Designing a minibinder for a bacterial thiamine-binding domain protein

The target is a bacterial protein containing a thiamine-binding protein domain, and the sequence used here may cover only one domain of it.

Target sequence: MQVSIDISLYPLNEKFIPLIDDFIRDLKKYKNIEVRINSMSTQLFGEFDDLMTILKIEIEKTFKKEMNSVLNLKIVNGDSRRYD

Starting design, a 70-residue helical minibinder: SLSEREKVKIVQHRVVLVELLEQYLKGADPEQAKKIREVIRKVQEVPFEDFPKILGEAGRLVQEAREAQQ

Structure prediction before any mutation:
Amino acid sequence: MQVSIDISLYPLNEKFIPLIDDFIRDLKKYKNIEVRINSMSTQLFGEFDDLMTILKIEIEKTFKKEMNSVLNLKIVNGDSRRYD
Amino acid sequence: SLSEREKVKIVQHRVVLVELLEQYLKGADPEQAKKIREVIRKVQEVPFEDFPKILGEAGRLVQEAREAQQ
């Protein structure tokens, strides 16, 4: 099942920009998803099971850095890239 | 100086941070509530250049609140 995700990370830390950049960089390493970035958010596209597996790993890794963070997710059933 | 991307992230962060702090305010004793309200004010009012410091202060306060309210 193809999905589109809008994801935004809000670390409660002075160094929030490097933490956000690290998170995005690690997501970009996965070849089975597409990552698109703009100034407002990060967009992910791929198979639902693949994305959930990746997000579990990468979110858990980010939260284990002992920082309080807020993560916002919006998940759309379907491929929003079809309107490109 | 701050980039346009950093300014956009700060704008988004202020909103999210106030929402989060308001949830912890609901469980706060009077002393903690005073601290949380002061940080909410700072989060909304400080210039972009000062935001990272206030964000750090807010993070420490959230951790303190989580430990006190668990």

The site centers on a target strand and loop that run from S8 to E14, followed by a helix bearing F16, I17, I20, D21 and I24. Target S39 and M40 lie to one side, and M67, N68, V70 and N72 to another. The binder meets this surface with helices 1 and 3.

All structures and binding outcomes here are computed, and none has been checked by experiment. Each trial mutates the template, meaning the best design so far, and is compared with it.

Trial 1 makes E6Q in helix 1, which is predicted to be tolerated. Glutamine rests against target I17 as glutamate does, so this contact appears not to need a negative charge. A salt bridge between binder R5 and target D21 disappears without evident cost. The starting design remains the template.

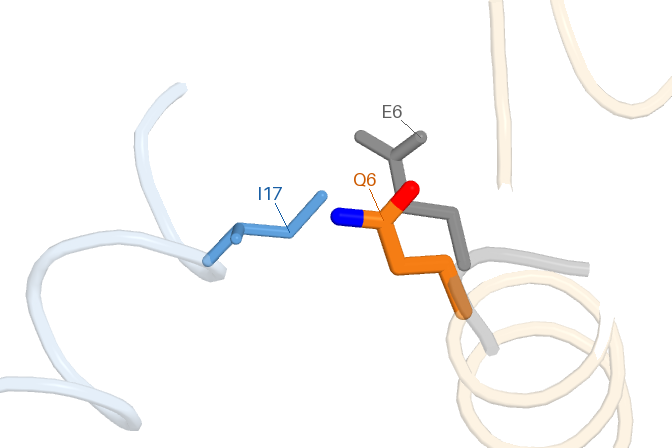
E6Q beside target I17, with the old side chain in gray, the new one in orange and target residues in blue. Here and below, any dashes link polar atoms that lie close in one sampled model; the discussion ignores those that don't recur across predictions.

With G56F in helix 3, trial 2 sees predicted affinity decrease. Glycine only grazes target E14, whereas phenylalanine packs against it, and binder L20 gains contact with target V70. The added contacts bring no benefit, perhaps because a bulky nonpolar ring is a poor neighbor for a charged loop residue. The mutation is dropped.

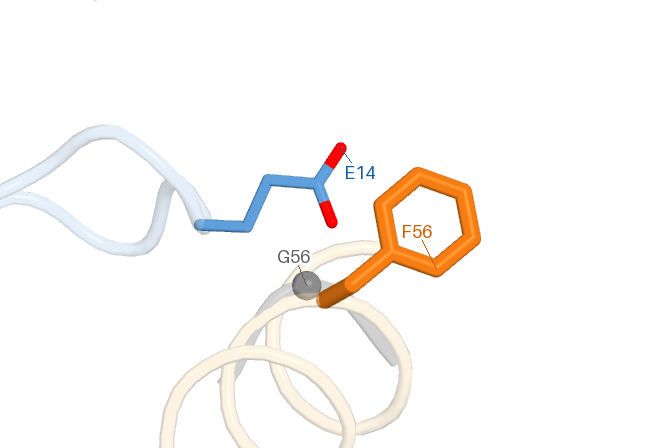
G56F with target E14.

Trial 3 introduces Q12M in helix 1 and is predicted to impair binding. Both side chains lie against target Y10, but glutamine also hydrogen bonds to the backbone of target M40. Methionine has no amide to make that bond, which probably explains the loss. The template keeps Q12.

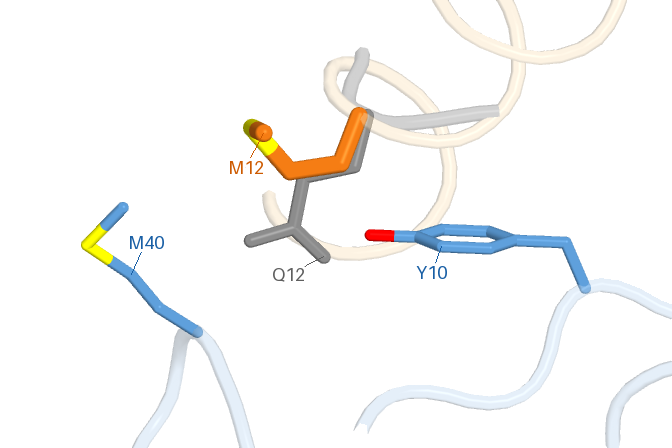
Q12M with target Y10 and M40.

In trial 4, H13F in helix 1 is predicted to improve binding. Histidine sits among target Y10, P11 and F16 and hydrogen bonds to the P11 backbone. Phenylalanine gives up the bond, keeps all three packing partners and adds target L12. These neighbors are largely nonpolar, so a hydrophobic ring plausibly suits them better than a polar one. Binder K9 also gains a hydrogen bond to the backbone of target L9 and contacts with target Y10 and I20. H13F enters the template.

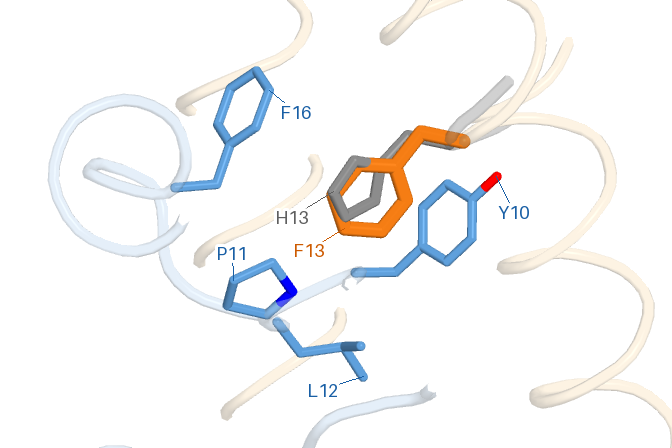
H13F with target Y10, P11, L12 and F16.

Trial 5 combines R5N and F13L, both in helix 1, and predicted affinity decreases. Binder R5 only brushes the target in this template, while asparagine settles against target S39. Leucine retains target Y10 and F16 but loses P11 and L12. Binder K9 picks up target F16 but loses its backbone bond, and binder L20 and F51 lose contact with target L12 and F16, respectively. Leucine may fill the space less well than a ring, though the two mutations cannot be judged separately. Neither is kept.

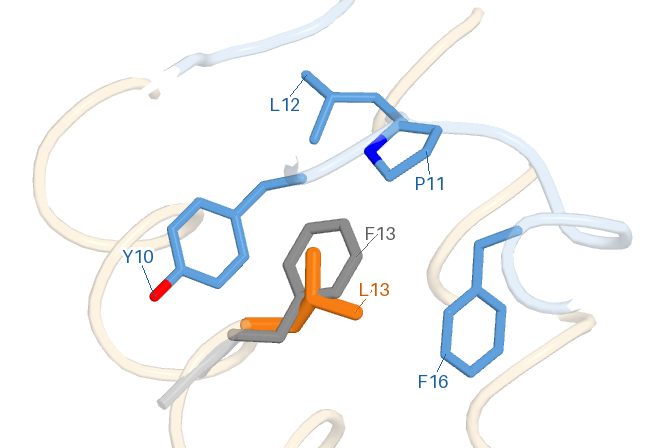
F13L with target Y10, P11, L12 and F16.

The mutation in trial 6, L55V in helix 3, is predicted to be advantageous. Valine touches the same target residues as leucine, L12, N13 and F16, and binder P52 now reaches target F16 as well. The shorter side chain may let helix 3 sit more snugly against the loop while keeping the contact hydrophobic. The template now carries H13F and L55V.

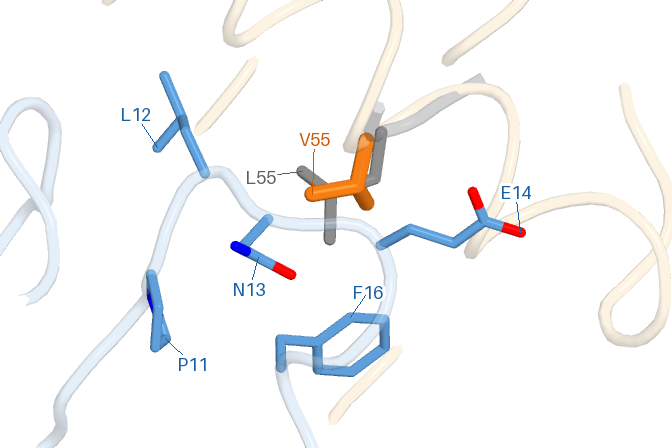
L55V with target P11, L12, N13, E14 and F16.

Trial 7 tests V8I in helix 1, and predicted affinity is essentially unchanged. Isoleucine preserves valine's contact with target M40 and extends to S39. There seems to be room for the extra carbon, but little to gain from placing it beside a small polar residue. V8 stays.

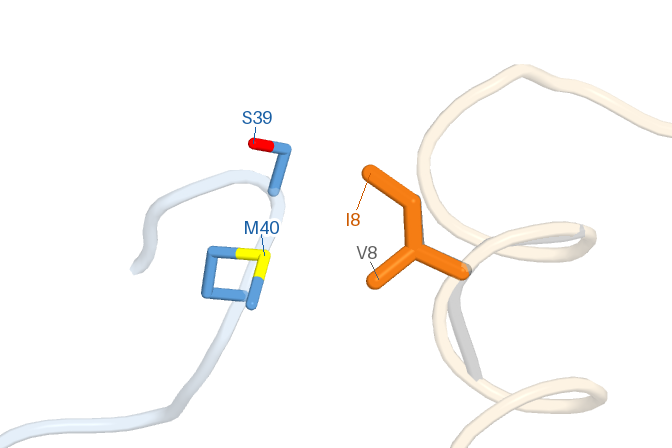
V8I with target S39 and M40.

G27V, in helix 1, is predicted to be tolerated in trial 8. Neither residue makes a steady contact with the target. The salt bridge from binder R5 to target D21 reappears, again with no clear effect on the outcome, and the template is unchanged.

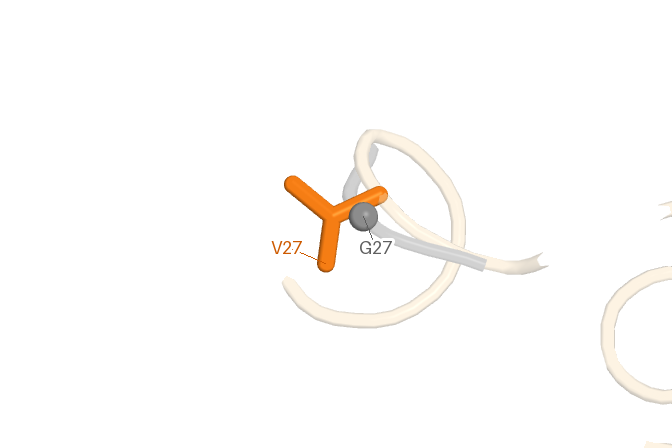
G27V, with no target residue close enough to be drawn.

Trial 9 pairs P52G with R66K in helix 3 and leaves predicted affinity about the same. Proline packs against target E14 and F16, which glycine hardly reaches. Lysine keeps arginine's hydrogen bond to target N68 but loses the one to the M67 backbone. These lost contacts appear dispensable, although opposing effects of the two mutations cannot be excluded. Neither is carried forward.

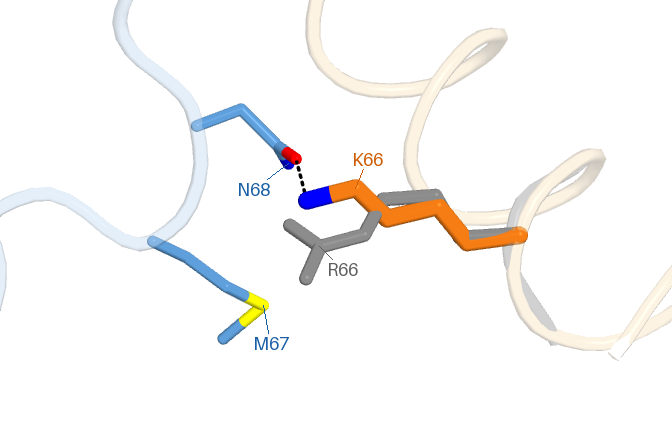
R66K with target M67 and N68.

In trial 10, F13W in helix 1 together with R66K in helix 3 is predicted to be severely damaging. Tryptophan touches target Y10, L12 and F16, as phenylalanine does in this template, and also P11. Lysine again holds target N68 and loses M67, while binder R5 regains its salt bridge. Because R66K was tolerated alongside P52G, suspicion falls on tryptophan, whose double ring may be too large for this space. That remains an inference, since F13W is not tested alone. Both mutations are discarded.

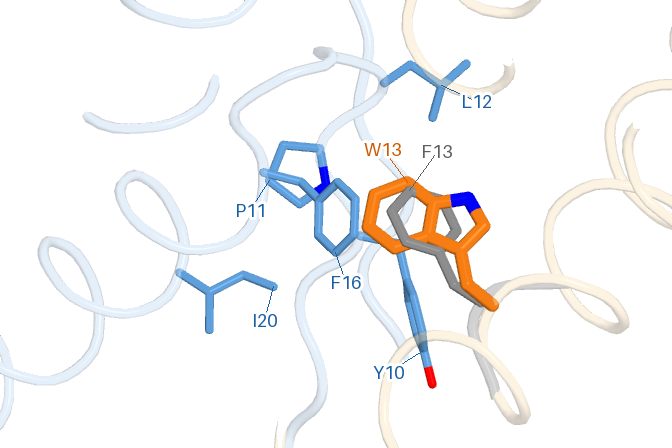
F13W with target Y10, P11, L12, F16 and I20.

Trial 11 makes V11A in helix 1 and G59N in helix 3, and predicted affinity increases. Binder position 11 has no steady target contact before or after. At position 59, glycine is only marginally in contact, whereas asparagine packs against target L12 and hydrogen bonds to both the backbone and the side chain of target N68. An amide can donate and accept hydrogen bonds, making it a natural partner for that loop.

Elsewhere, binder Q63 loses its bond to target N68, binder R5 trades contact with target I37 for the D21 salt bridge, and binder K9 gains target I17. The contacts point to G59N as the likelier contributor, but V11A could act indirectly and neither is isolated. Both join the template.

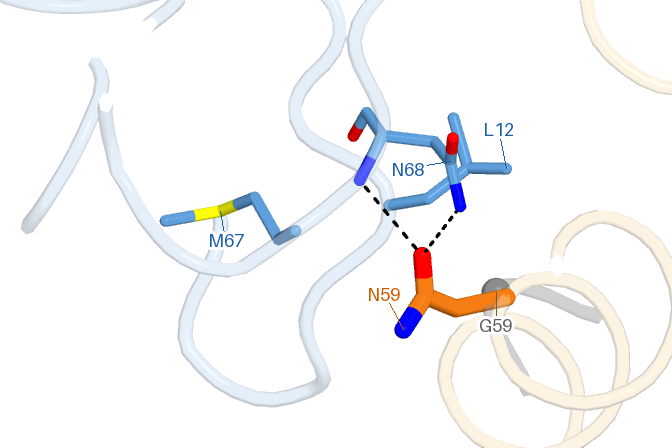
G59N with target L12, M67 and N68.

The helix 3 pair F51H and K53R, in trial 12, is predicted to impair binding. Histidine still lies against target F16, and arginine, like lysine, scarcely meets target E14. The unchanged contacts do not explain the result. A more polar ring may be a poorer partner for target F16, but K53R could also contribute. The template stays as it is.

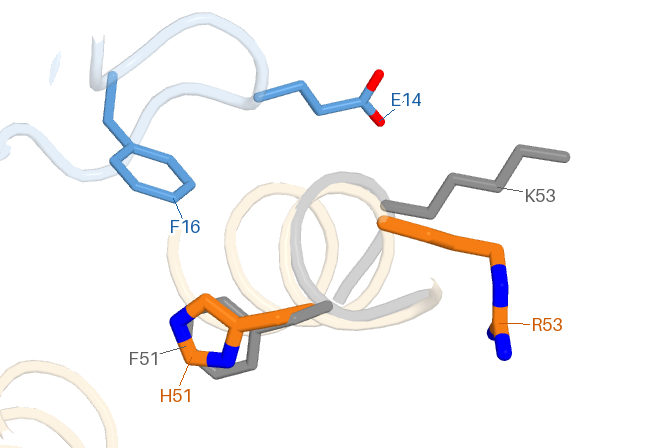
F51H and K53R with target E14 and F16.

Trial 13 places R5Y and V16W in helix 1, and predicted affinity decreases sharply. Tyrosine replaces the salt bridge to target D21 with a hydrogen bond and touches target S39. Tryptophan keeps valine's partners, target Y10 and V70, and adds L12. Binder V8 and Q12 gain contacts with target S39 and M40, but binder K9 loses its bond to target L9 and its packing on Y10 and I17. The two large rings may shift helix 1 out of its favored position, and either could be responsible. Neither is retained.

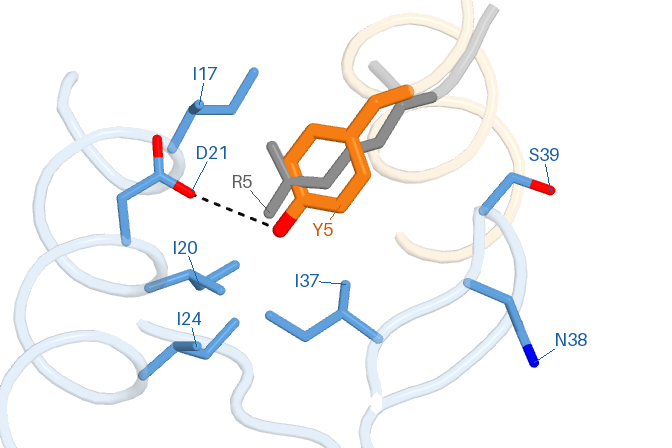
R5Y with target I17, I20, D21, I24, I37, N38 and S39.

Trial 14 applies V8I to the updated template, where it is predicted to be tolerated. As before, isoleucine adds target S39 to the M40 contact. Binder K9 loses its bond to the target L9 backbone, which suggests that losing this bond alone does not explain the drop in trial 13. The template keeps valine.

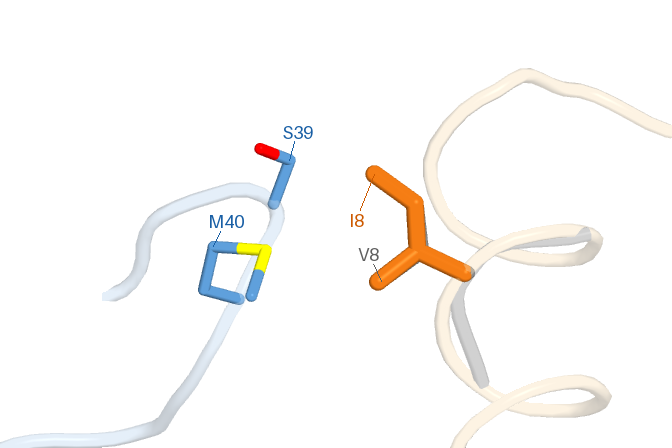
V8I with target S39 and M40.

For L61I in helix 3, trial 15 shows no appreciable change in predicted affinity. Neither side chain engages the target steadily, and exchanging these similar hydrophobic residues leaves the interface contacts as they were. The mutation is not adopted.

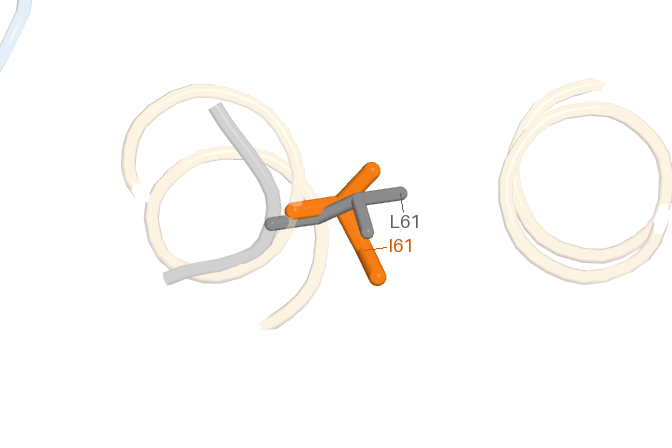
L61I, with no target residue near enough to be drawn.

Trial 16 puts V15P in helix 1, and the mutation is predicted to be tolerated. The position has no steady target contact with either residue. However, binder K9 and Q12 both lose contact with target Y10, and K9 loses its backbone bond to target L9. Proline lacks the backbone NH that a helix normally uses for hydrogen bonding, so a local distortion could account for this, though the contacts do not show why it costs so little. V15 is retained.

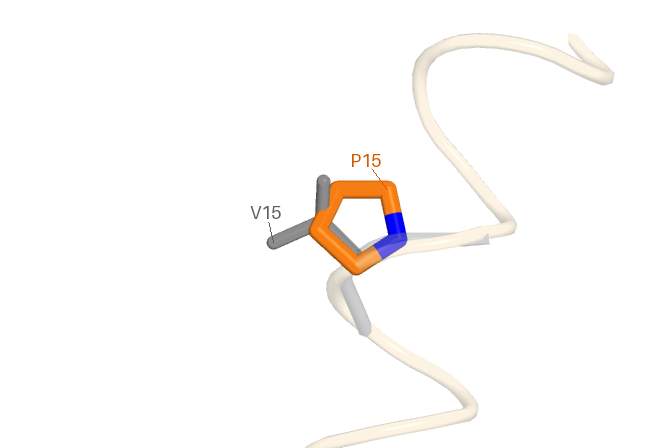
V15P, with no target residue within drawing range.

The best design is the template from trial 11, carrying V11A, H13F, L55V and G59N. Its predicted binding is far better than that of the starting design, and its interface is modelled with confidence.

Final design: SLSEREKVKIAQFRVVLVELLEQYLKGADPEQAKKIREVIRKVQEVPFEDFPKIVGEANRLVQEAREAQQ

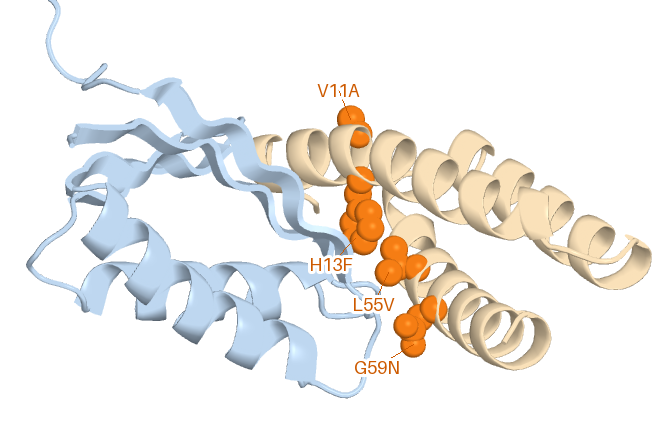
The whole final complex, with the target in pale blue, the binder in pale orange and the side chains that differ from the start as orange spheres.

For this target, the predictions favor closely fitted hydrophobic side chains around target Y10, P11, L12 and F16. Phenylalanine is the best residue tried at binder position 13, and valine is preferred to leucine at 55. Binder I10 and F51 also cover target F16, while binder V16, L17 and L20 extend the nonpolar surface across target Y10, L12 and V70. Around this core, the predictions favor amides placed to make hydrogen bonds: binder Q12 to the target M40 backbone and, with less certainty because it arrived with V11A, binder N59 to target N68. Binder R66 bonds to N68 too, and lysine can keep that bond.

Binder positions 6, 8, 15, 27 and 61 accept the substitutions tried without predicted gain, and the salt bridge to target D21 comes and goes without tracking the outcome. The predictions argue against phenylalanine at binder position 56 and methionine at 12. On the weaker evidence of paired mutations, they also discourage leucine or tryptophan at 13, histidine at 51, and the combination of tyrosine at 5 with tryptophan at 16. Overall they favor matching each side chain's size and polarity to its target neighbors over adding bulk to reach more of them.